Biochemist: The target is a DNA polymerase ligase (LigD)-like protein from Pseudokineococcus: MRPSFVLHDHRRPTHHLDLRLEEDGVLRSWALPRGLPGRAGDRRLAVAVPDHDLDHLAYEDDDKSVADTGWWEEHSRDERRLVLTLHGRGAPRRYALVRTSRDWLLLLTTQQP

The starting antibody Fv, numbered sequentially along each chain (H: and L:), is: VH: QVQLVQSGAEVKKPGSSVKVSCKASGGTLSNNFFSWVRQAPGQGLEWMGWIIPMSGTANYAQKFQGRVIITADESSNTAYMELNSLKSEDTAVYYCAKLIQVKGPDGKRYSTLALAIWGQGTMVTVSS VL: DIVLTQTPLSLPVSLGDQASISCRSSQSLLSIKGNNYLHWYLQKPGQSPKLLIYKASNRLSGVPDRFSGSGSGTDFTLKISRVEAEDLGVYFCSQTIQFRPVTFGAGTKLELK

Backbone model:
């Protein structure tokens, strides 16, 4: 099965990205104030936000547009770490979402598909 | 208004393949699925799959897995459905359809996750 | 897969009658955010299906107010208060709470007595 993802470009309150992963009939969501990591070693804040309904998969308005969308796959998960690949516009990219004491970090993994 | 225009009717022999195109044009297009739905003569609607043109991500109904290939060209807003190893039971009208955001009475846009825009249909007849 | 059962399969009417069409789902179509992902389509003879009602009760722009949708969870109803000749055709319900696959009811043919 190929669960969907959407990456929203969101311009309010300040410019940021929102990553949304379809899981269990909802969109698990993180705000990414500094966007996606561009290379291994980059660590980007991911702020968990409330789940969104499925109707957000293609949602756009004057302040929010779809920057990327496609499907995602899980490689491993525990209580503090989710390793996943996003299959979007370009080449697939593998990330780790790692929980810290307060929030999450989004990292680009060294090994890429 | 967004319009979906499909390629013309086809007559095919069993064992062959068909490729139907669907071009979206006009209006404000959103980045969402192209879906393919077929309807055999006198019968109901059967979802075949969808594609997200931005990523080329396709999902297929289990019944068609291995026989159907759905592709898209994002730059031309065109989706394609190829059905292989045709049988007489594949005789049907093939529709493409898209989700759109609809404007509600409050002026806000809502995704419906419903197939709001349908192509005119493409009759595919499979006979010897 | 979510099965949608429509009743009746054929509904003979006279013009001006009230018509009522039922759609029952094998699983709840109500999202955790309170949306019912059940939609109604009309297919007139020789035409493509047309969306009438989205998310159980919302009329698409241009759909006459004689059409109304109701219900929640597993039981849904489409009502036509006064049937007109242009309303004849086959009505389908469809669900998108699970959109892999999207599923449809078998259809209800609204026809003259």
């Amino acid at each position: 099965m190929r669960p969907s993802f959407v990456l929203h470009d969101h311009r309010r309150p300040t410019h940021h990205l929102d990553l949304r992963l379809e899981e269990d009939g909802v969109l698990r969501s993180w705000a990414l104030p500094r966007g996606l990591p561009g290379r291994a070693g980059d660590r980007r804040l991911a702020v968990a936000v409330p789940d969104h309904d499925l109707d957000h998969l293609a949602y756009e308005d004057d302040d929010k547009s779809v920057a990327d969308t496609g499907w995602w796959e899980e490689h491993s998960r525990d209580e503090r770490r989710l390793v996943l690949t996003l299959h979007g516009r370009g080449a697939p990219r593998r990330y780790a979402l790692v929980r810290t004491s307060r929030d999450w970090l989004l990292l680009l993994t060294t090994q890429q598909p | 208004q967004v319009q979906l225009v499909q390629s013309g009717a086809e007559v095919k022999k069993p064992g062959s393949s068909v490729k139907v195109s669907c071009k979206a044009s006009g209006g404000t297009l959103s980045n969402n699925f192209f879906s393919w739905v077929r309807q055999a003569p006198g019968q109901g609607l059967e979802w075949m799959g969808w594609i997200i043109p931005m990523s080329g991500t396709a999902n297929y109904a289990q019944k068609f897995q291995g026989r159907v290939i759905i592709t898209a060209d994002e730059s031309s807003n065109t989706a394609y459905m190829e059905l292989n190893s045709l049988k007489s039971e594949d005789t049907a009208v093939y529709y493409c359809a898209k989700l759109i955001q609809v404007k509600g009475p409050d002026g806000k846009r809502y995704s419906t996750l419903a197939l709001a825009i349908w192509g005119q249909g493409t009759m595919v007849t499979v006979s010897s | 897969d979510i099965v949608l059962t429509q009743t009746p399969l054929s509904l003979p009417v006279s013009l001006g009658d009230q018509a009522s069409i039922s759609c029952r789902s094998s699983q709840s179509l109500l999202s955790i955010k309170g949306n019912n992902y059940l939609h109604w389509y009309l297919q007139k003879p020789g035409q493509s299906p047309k969306l009438l009602i989205y998310k159980a009760s919302n009329r698409l722009s241009g759909v006459p107010d004689r059409f109304s949708g109701s219900g929640s969870g597993t039981d849904f109803t489409l009502k036509i208060s006064r049937v007109e000749a242009e309303d004849l055709g086959v009505y389908f319900c469809s669900q998108t709470i699970q959109f892999r696959p999207v599923t449809f009811g078998a259809g209800t043919k609204l026809e003259l007595k």

Structural biologist: All the structures and binding effects here come from computation, not measurement.

Biochemist: Is binding enhanced by changing H:alanine 114 to tyrosine?

Structural biologist: Yes, it is predicted to be, and this mutant becomes the current lead. Alanine makes no steady contact, while tyrosine just brushes the target's Asp55. Nearby in CDR-H3, H:Tyr110 gains packing on Tyr59 and H:Gln101 loses Glu60, so the benefit may be indirect.

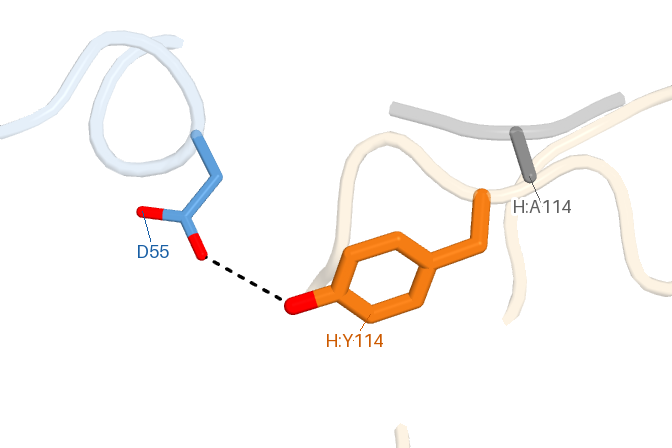
H:alanine 114 to tyrosine beside Asp55, with the old side chain gray, the new orange and target residues blue. The close-ups each come from a single predicted structure, whose polar contacts are dashed; the description keeps to bonds found in a majority of the models.

Biochemist: Does H:serine 55 to tyrosine retain less affinity than the current lead?

Structural biologist: Yes, far less in the prediction. This CDR-H2 serine hydrogen-bonds to the Thr69 backbone and rests against Gly88. Tyrosine lies on Thr69 and Arg89 without that bond, and H:Met54 loses Asp68 and Thr69. The ring is probably too bulky here.

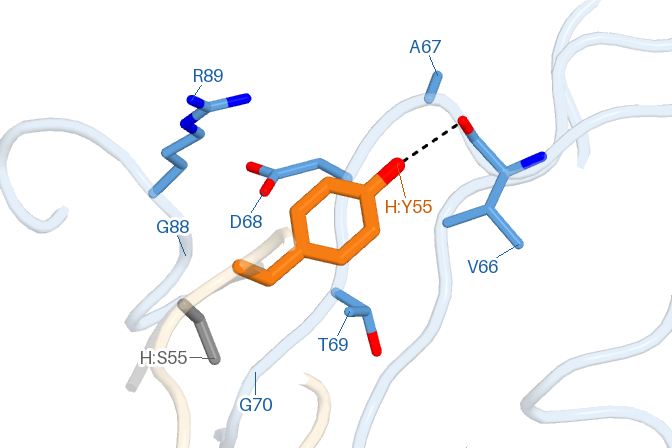
H:serine 55 to tyrosine near Thr69, Gly88 and Arg89.

Biochemist: With only H:asparagine 32 to leucine, L:serine 31 to glycine and L:lysine 33 to asparagine, would binding remain the same?

Structural biologist: No, predicted binding increases, and all three are kept. H:Leu32 adds hydrophobic packing on Ala58 and Val66. In CDR-L1, glycine gives up serine's hydrogen bond to Asp53, while L:Asn33 replaces lysine's packing on His52 and Asp53 with a backbone bond to Asp53, which L:Ile32 also gains. No single change can take the credit.

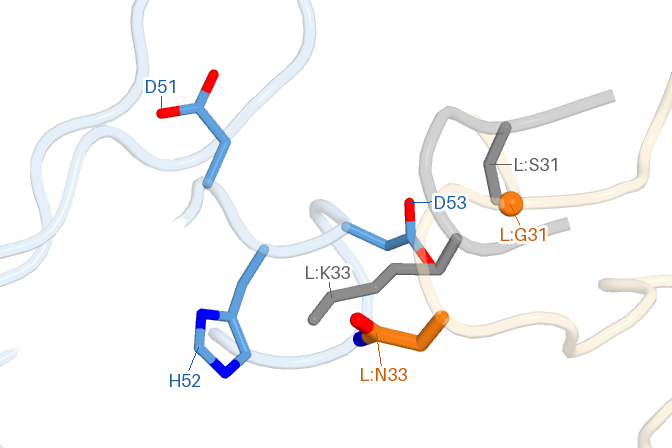
L:lysine 33 to asparagine and L:serine 31 to glycine beside Asp51, His52 and Asp53.

Biochemist: Might L:tyrosine 37 to serine with L:arginine 100 to tyrosine bind more poorly?

Structural biologist: Yes, much poorer binding is expected. L:Ser37 loses tyrosine's hydrogen bond to Asp53 and nearly all its packing on Asp53 and Asp55. L:Tyr100 still touches Met1 but lacks arginine's Glu22 salt bridge and bond to the Arg2 backbone. Either change could be responsible.

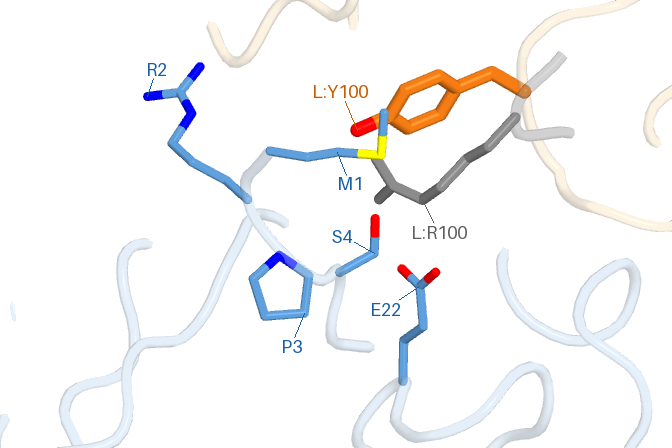
L:arginine 100 to tyrosine near Met1, Arg2 and Glu22.

Biochemist: In your opinion, does H:asparagine 59 to leucine push affinity up or down?

Structural biologist: Neither, the prediction suggests, so the lead stays. Both side chains only graze Arg2 and Ser4, leaving leucine little to bury.

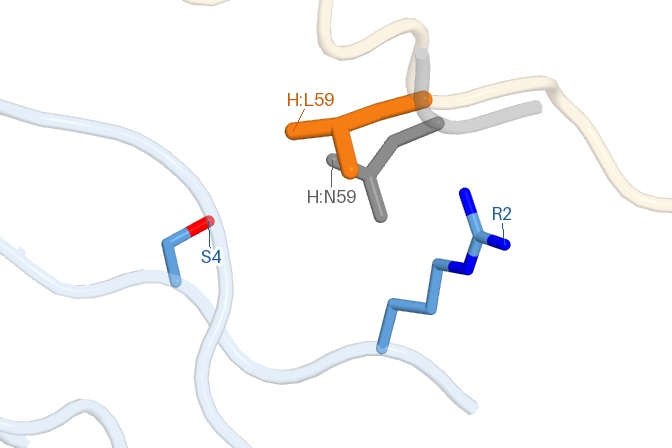
H:asparagine 59 to leucine near Arg2 and Ser4.

Biochemist: In what direction, if any, would H:isoleucine 52 to glutamate with L:asparagine 33 to leucine move binding?

Structural biologist: Sharply downward, as modelled. Glutamate loses most of isoleucine's packing on Thr69, and H:Ser55 loses its bond there. L:Leu33 meets Val26, Asp51 and His52 but drops the backbone bond to Asp53. Extra negative charge may suit this acidic surface poorly, though both changes are suspects.

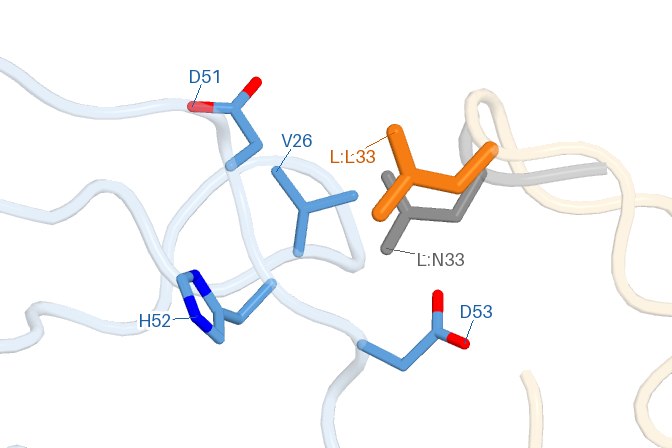
L:asparagine 33 to leucine near Val26, Asp51, His52 and Asp53, with the old binder laid onto the new pose.

Biochemist: Do L:isoleucine 32 to leucine and L:tyrosine 37 to leucine enhance binding?

Structural biologist: No, predicted binding is essentially unaltered, and neither is kept. L:Leu32 trades Val26 for His52 and preserves the backbone bond to Asp53. L:Leu37 loses the hydroxyl's bond but still covers Asp53 and Asp55, hinting that bulk matters more there.

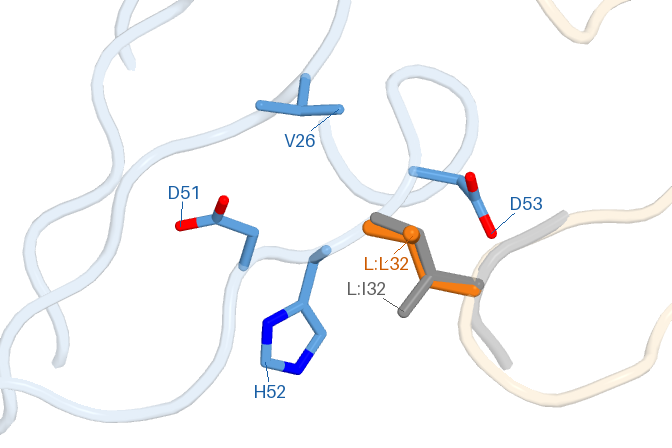
L:isoleucine 32 to leucine near Val26, Asp51, His52 and Asp53.

Biochemist: Does the mutant with H:lysine 108 to aspartate and L:isoleucine 32 to histidine retain less affinity?

Structural biologist: No, it should retain about the same, so the lead stands. H:Asp108 exchanges lysine's Asp63 salt bridge for contact with Tyr59. L:His32 keeps isoleucine's contacts and adds a hydrogen bond to Asp53. Gains and losses may cancel.

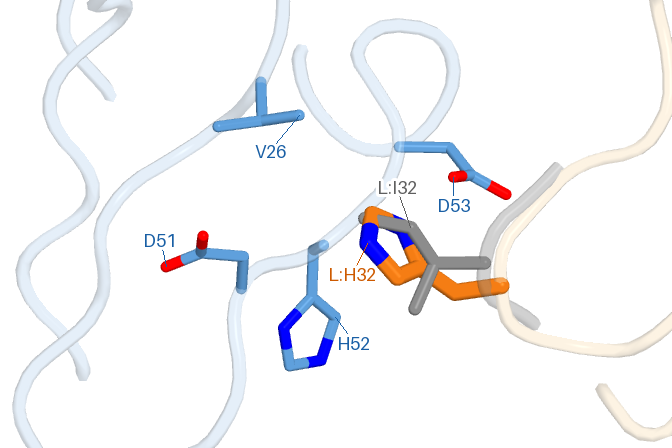
L:isoleucine 32 to histidine near Val26, Asp51 and Asp53.

Biochemist: If H:glutamine 101 to lysine and H:tyrosine 110 to phenylalanine were the only differences, would binding stay the same?

Structural biologist: No, it is expected to increase, making this the current lead. Where glutamine had no steady contact, lysine forms a salt bridge with Glu60 and bonds to the Ala58 backbone, plausibly suiting this acidic loop. H:Phe110 stays against Tyr59, adding a backbone bond to it and packing on Asp61. H:Tyr114 now bonds to the Asp55 and Ala58 backbones. The two changes' shares are unclear.

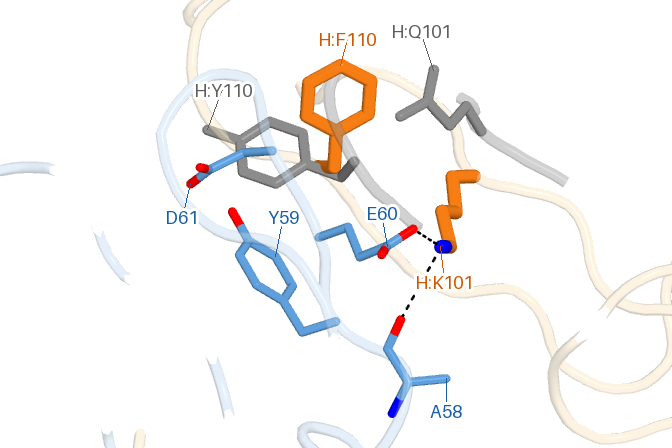
H:tyrosine 110 to phenylalanine and H:glutamine 101 to lysine beside Ala58, Tyr59, Glu60 and Asp61.

Biochemist: Might H:asparagine 59 to tryptophan, L:lysine 55 to tyrosine and L:phenylalanine 99 to leucine bind more poorly?

Structural biologist: No, predicted binding is similar, and none is adopted. Tryptophan goes beyond asparagine's light touch, bonding to the Arg2 backbone and resting on Ser4. L:Tyr55 turns the Asp55 salt bridge into a hydrogen bond with packing, and L:Leu99 keeps Leu54 but loses Leu57. H:Lys101 also loses Glu60, perhaps offsetting the new contacts.

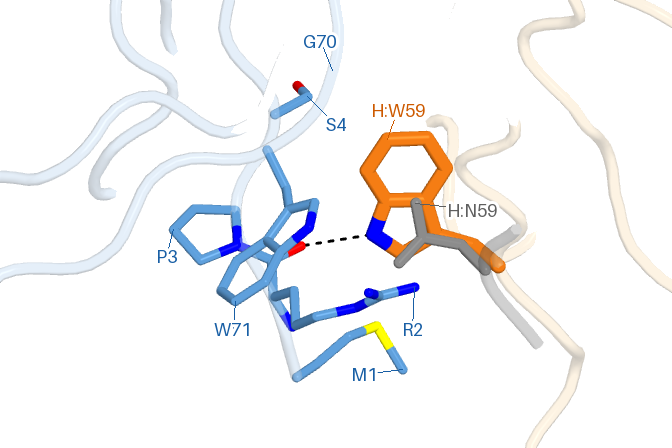
H:asparagine 59 to tryptophan near Arg2, Ser4 and Trp71.

Biochemist: What is your view of H:phenylalanine 110 to tyrosine, L:glycine 31 to serine and L:arginine 100 to proline: affinity up or down?

Structural biologist: Down, by the prediction. H:Tyr110 keeps its packing but loses the backbone bond to Tyr59. L:Ser31 regains its Asp53 bond, while proline holds Met1 but gives up Arg2 and Glu22. H:Tyr114 also loses its bonds to Asp55 and Ala58. This mutant alone cannot assign the blame.

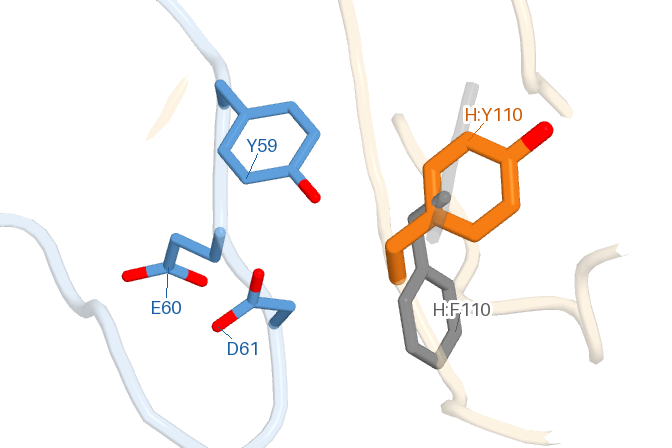
H:phenylalanine 110 to tyrosine beside Tyr59, Glu60 and Asp61.

Biochemist: Which way, if any, would L:isoleucine 32 to glutamine with L:tyrosine 37 to leucine move binding?

Structural biologist: It stays put in the prediction, as does the lead. Glutamine keeps Asp53, including the backbone bond, but leaves Val26, Asp51 and His52. Leucine loses Asp53 but still covers Asp55. Those lost contacts seem dispensable.

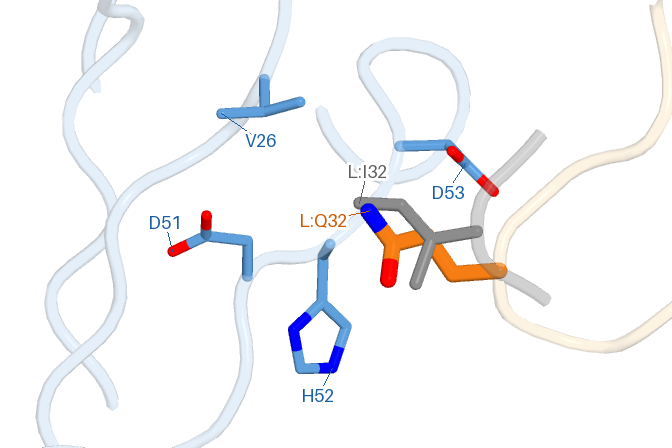
L:isoleucine 32 to glutamine near Val26, Asp51, His52 and Asp53.

Biochemist: Is binding enhanced by L:arginine 100 to proline alone?

Structural biologist: No, computed binding is essentially unaltered, so arginine stays. Proline keeps Met1, and L:Gln98 gains contact with Gly25. The Glu22 salt bridge and Arg2 bond go at little apparent cost, so their loss alone probably doesn't explain the earlier declines.

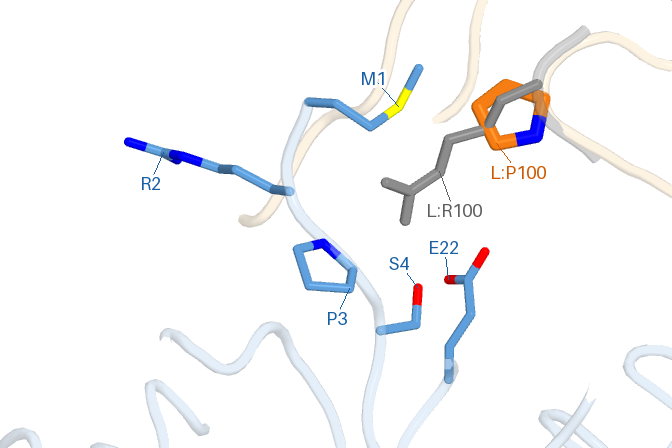
L:arginine 100 to proline near Met1, Arg2 and Glu22.

Biochemist: Does combining H:threonine 57 to methionine, H:lysine 101 to tyrosine and H:tyrosine 114 to valine leave less affinity?

Structural biologist: Yes, far less is predicted. Methionine keeps Trp71 but loses Gly70, and H:Ser55 loses its Thr69 bond. H:Tyr101 bonds to the backbones of Asp55, Ala58 and Tyr59 but forfeits the Glu60 salt bridge. H:Val114 loses tyrosine's hold on Asp55 and Ala58. The new bonds apparently cannot cover these combined losses.

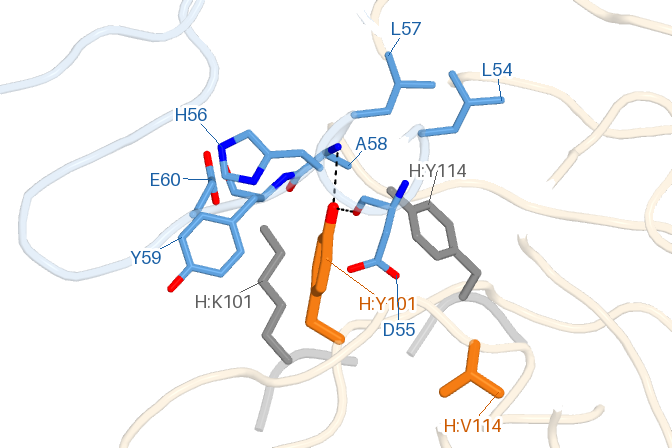
H:lysine 101 to tyrosine and H:tyrosine 114 to valine near Asp55, Ala58, Tyr59 and Glu60.

Biochemist: With just L:glycine 31 to serine and L:arginine 100 to proline, would binding remain the same?

Structural biologist: No, it decreases in the model. Proline again keeps only Met1. Serine bonds to Asp53, which glycine only brushes, but L:Ile32 loses Val26 and His52, and H:Tyr114 its Ala58 bond. Since proline alone is neutral, serine is implicated, at least in this pairing. Glycine may let the loop settle better.

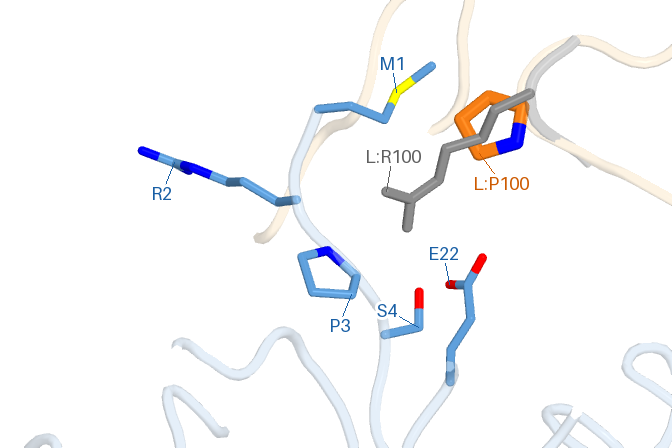
L:arginine 100 to proline near Met1, Arg2 and Glu22.

Biochemist: Which design comes out best overall?

Structural biologist: The one carrying H:Leu32, H:Lys101, H:Phe110, H:Tyr114, L:Gly31 and L:Asn33, predicted to bind far better than the start: VH: QVQLVQSGAEVKKPGSSVKVSCKASGGTLSNLFFSWVRQAPGQGLEWMGWIIPMSGTANYAQKFQGRVIITADESSNTAYMELNSLKSEDTAVYYCAKLIKVKGPDGKRFSTLYLAIWGQGTMVTVSS VL: DIVLTQTPLSLPVSLGDQASISCRSSQSLLGINGNNYLHWYLQKPGQSPKLLIYKASNRLSGVPDRFSGSGSGTDFTLKISRVEAEDLGVYFCSQTIQFRPVTFGAGTKLELK

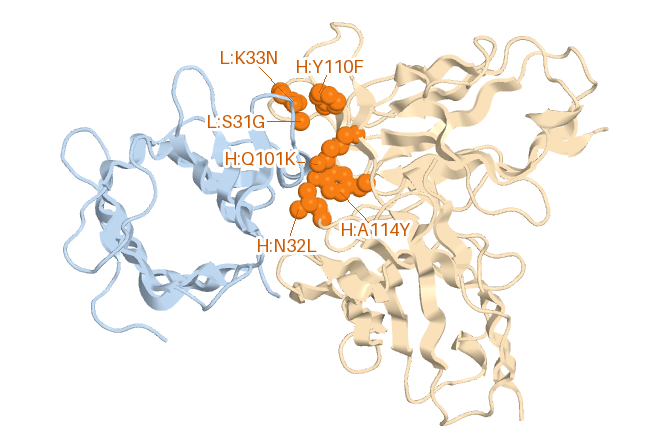
The final complex, with the target pale blue, the binder pale orange and side chains that differ from the start as orange spheres.

Biochemist: What does this target want from a binder?

Structural biologist: The predictions favor a grip on its acidic stretch from Asp53 to Asp61: aromatics at H:110 and H:114, lysine at H:101 facing Glu60, and a CDR-L1 with L:Gly31 and L:Asn33 whose backbone meets Asp53. They also favor hydrophobic H:Leu32 over Ala58 and Val66, a sizeable residue at L:37 over Asp55, and small H:Ser55 bonding to Thr69. Several of these preferences rest on combined changes. H:59 and L:32 tolerate variety, and L:100 accepts proline.

The clearest thing to avoid is a bulky ring at H:55. Glutamate at H:52, serine at L:31 or L:37, and replacing H:Lys101 and H:Tyr114 together are also suspect, though each appears only alongside other changes.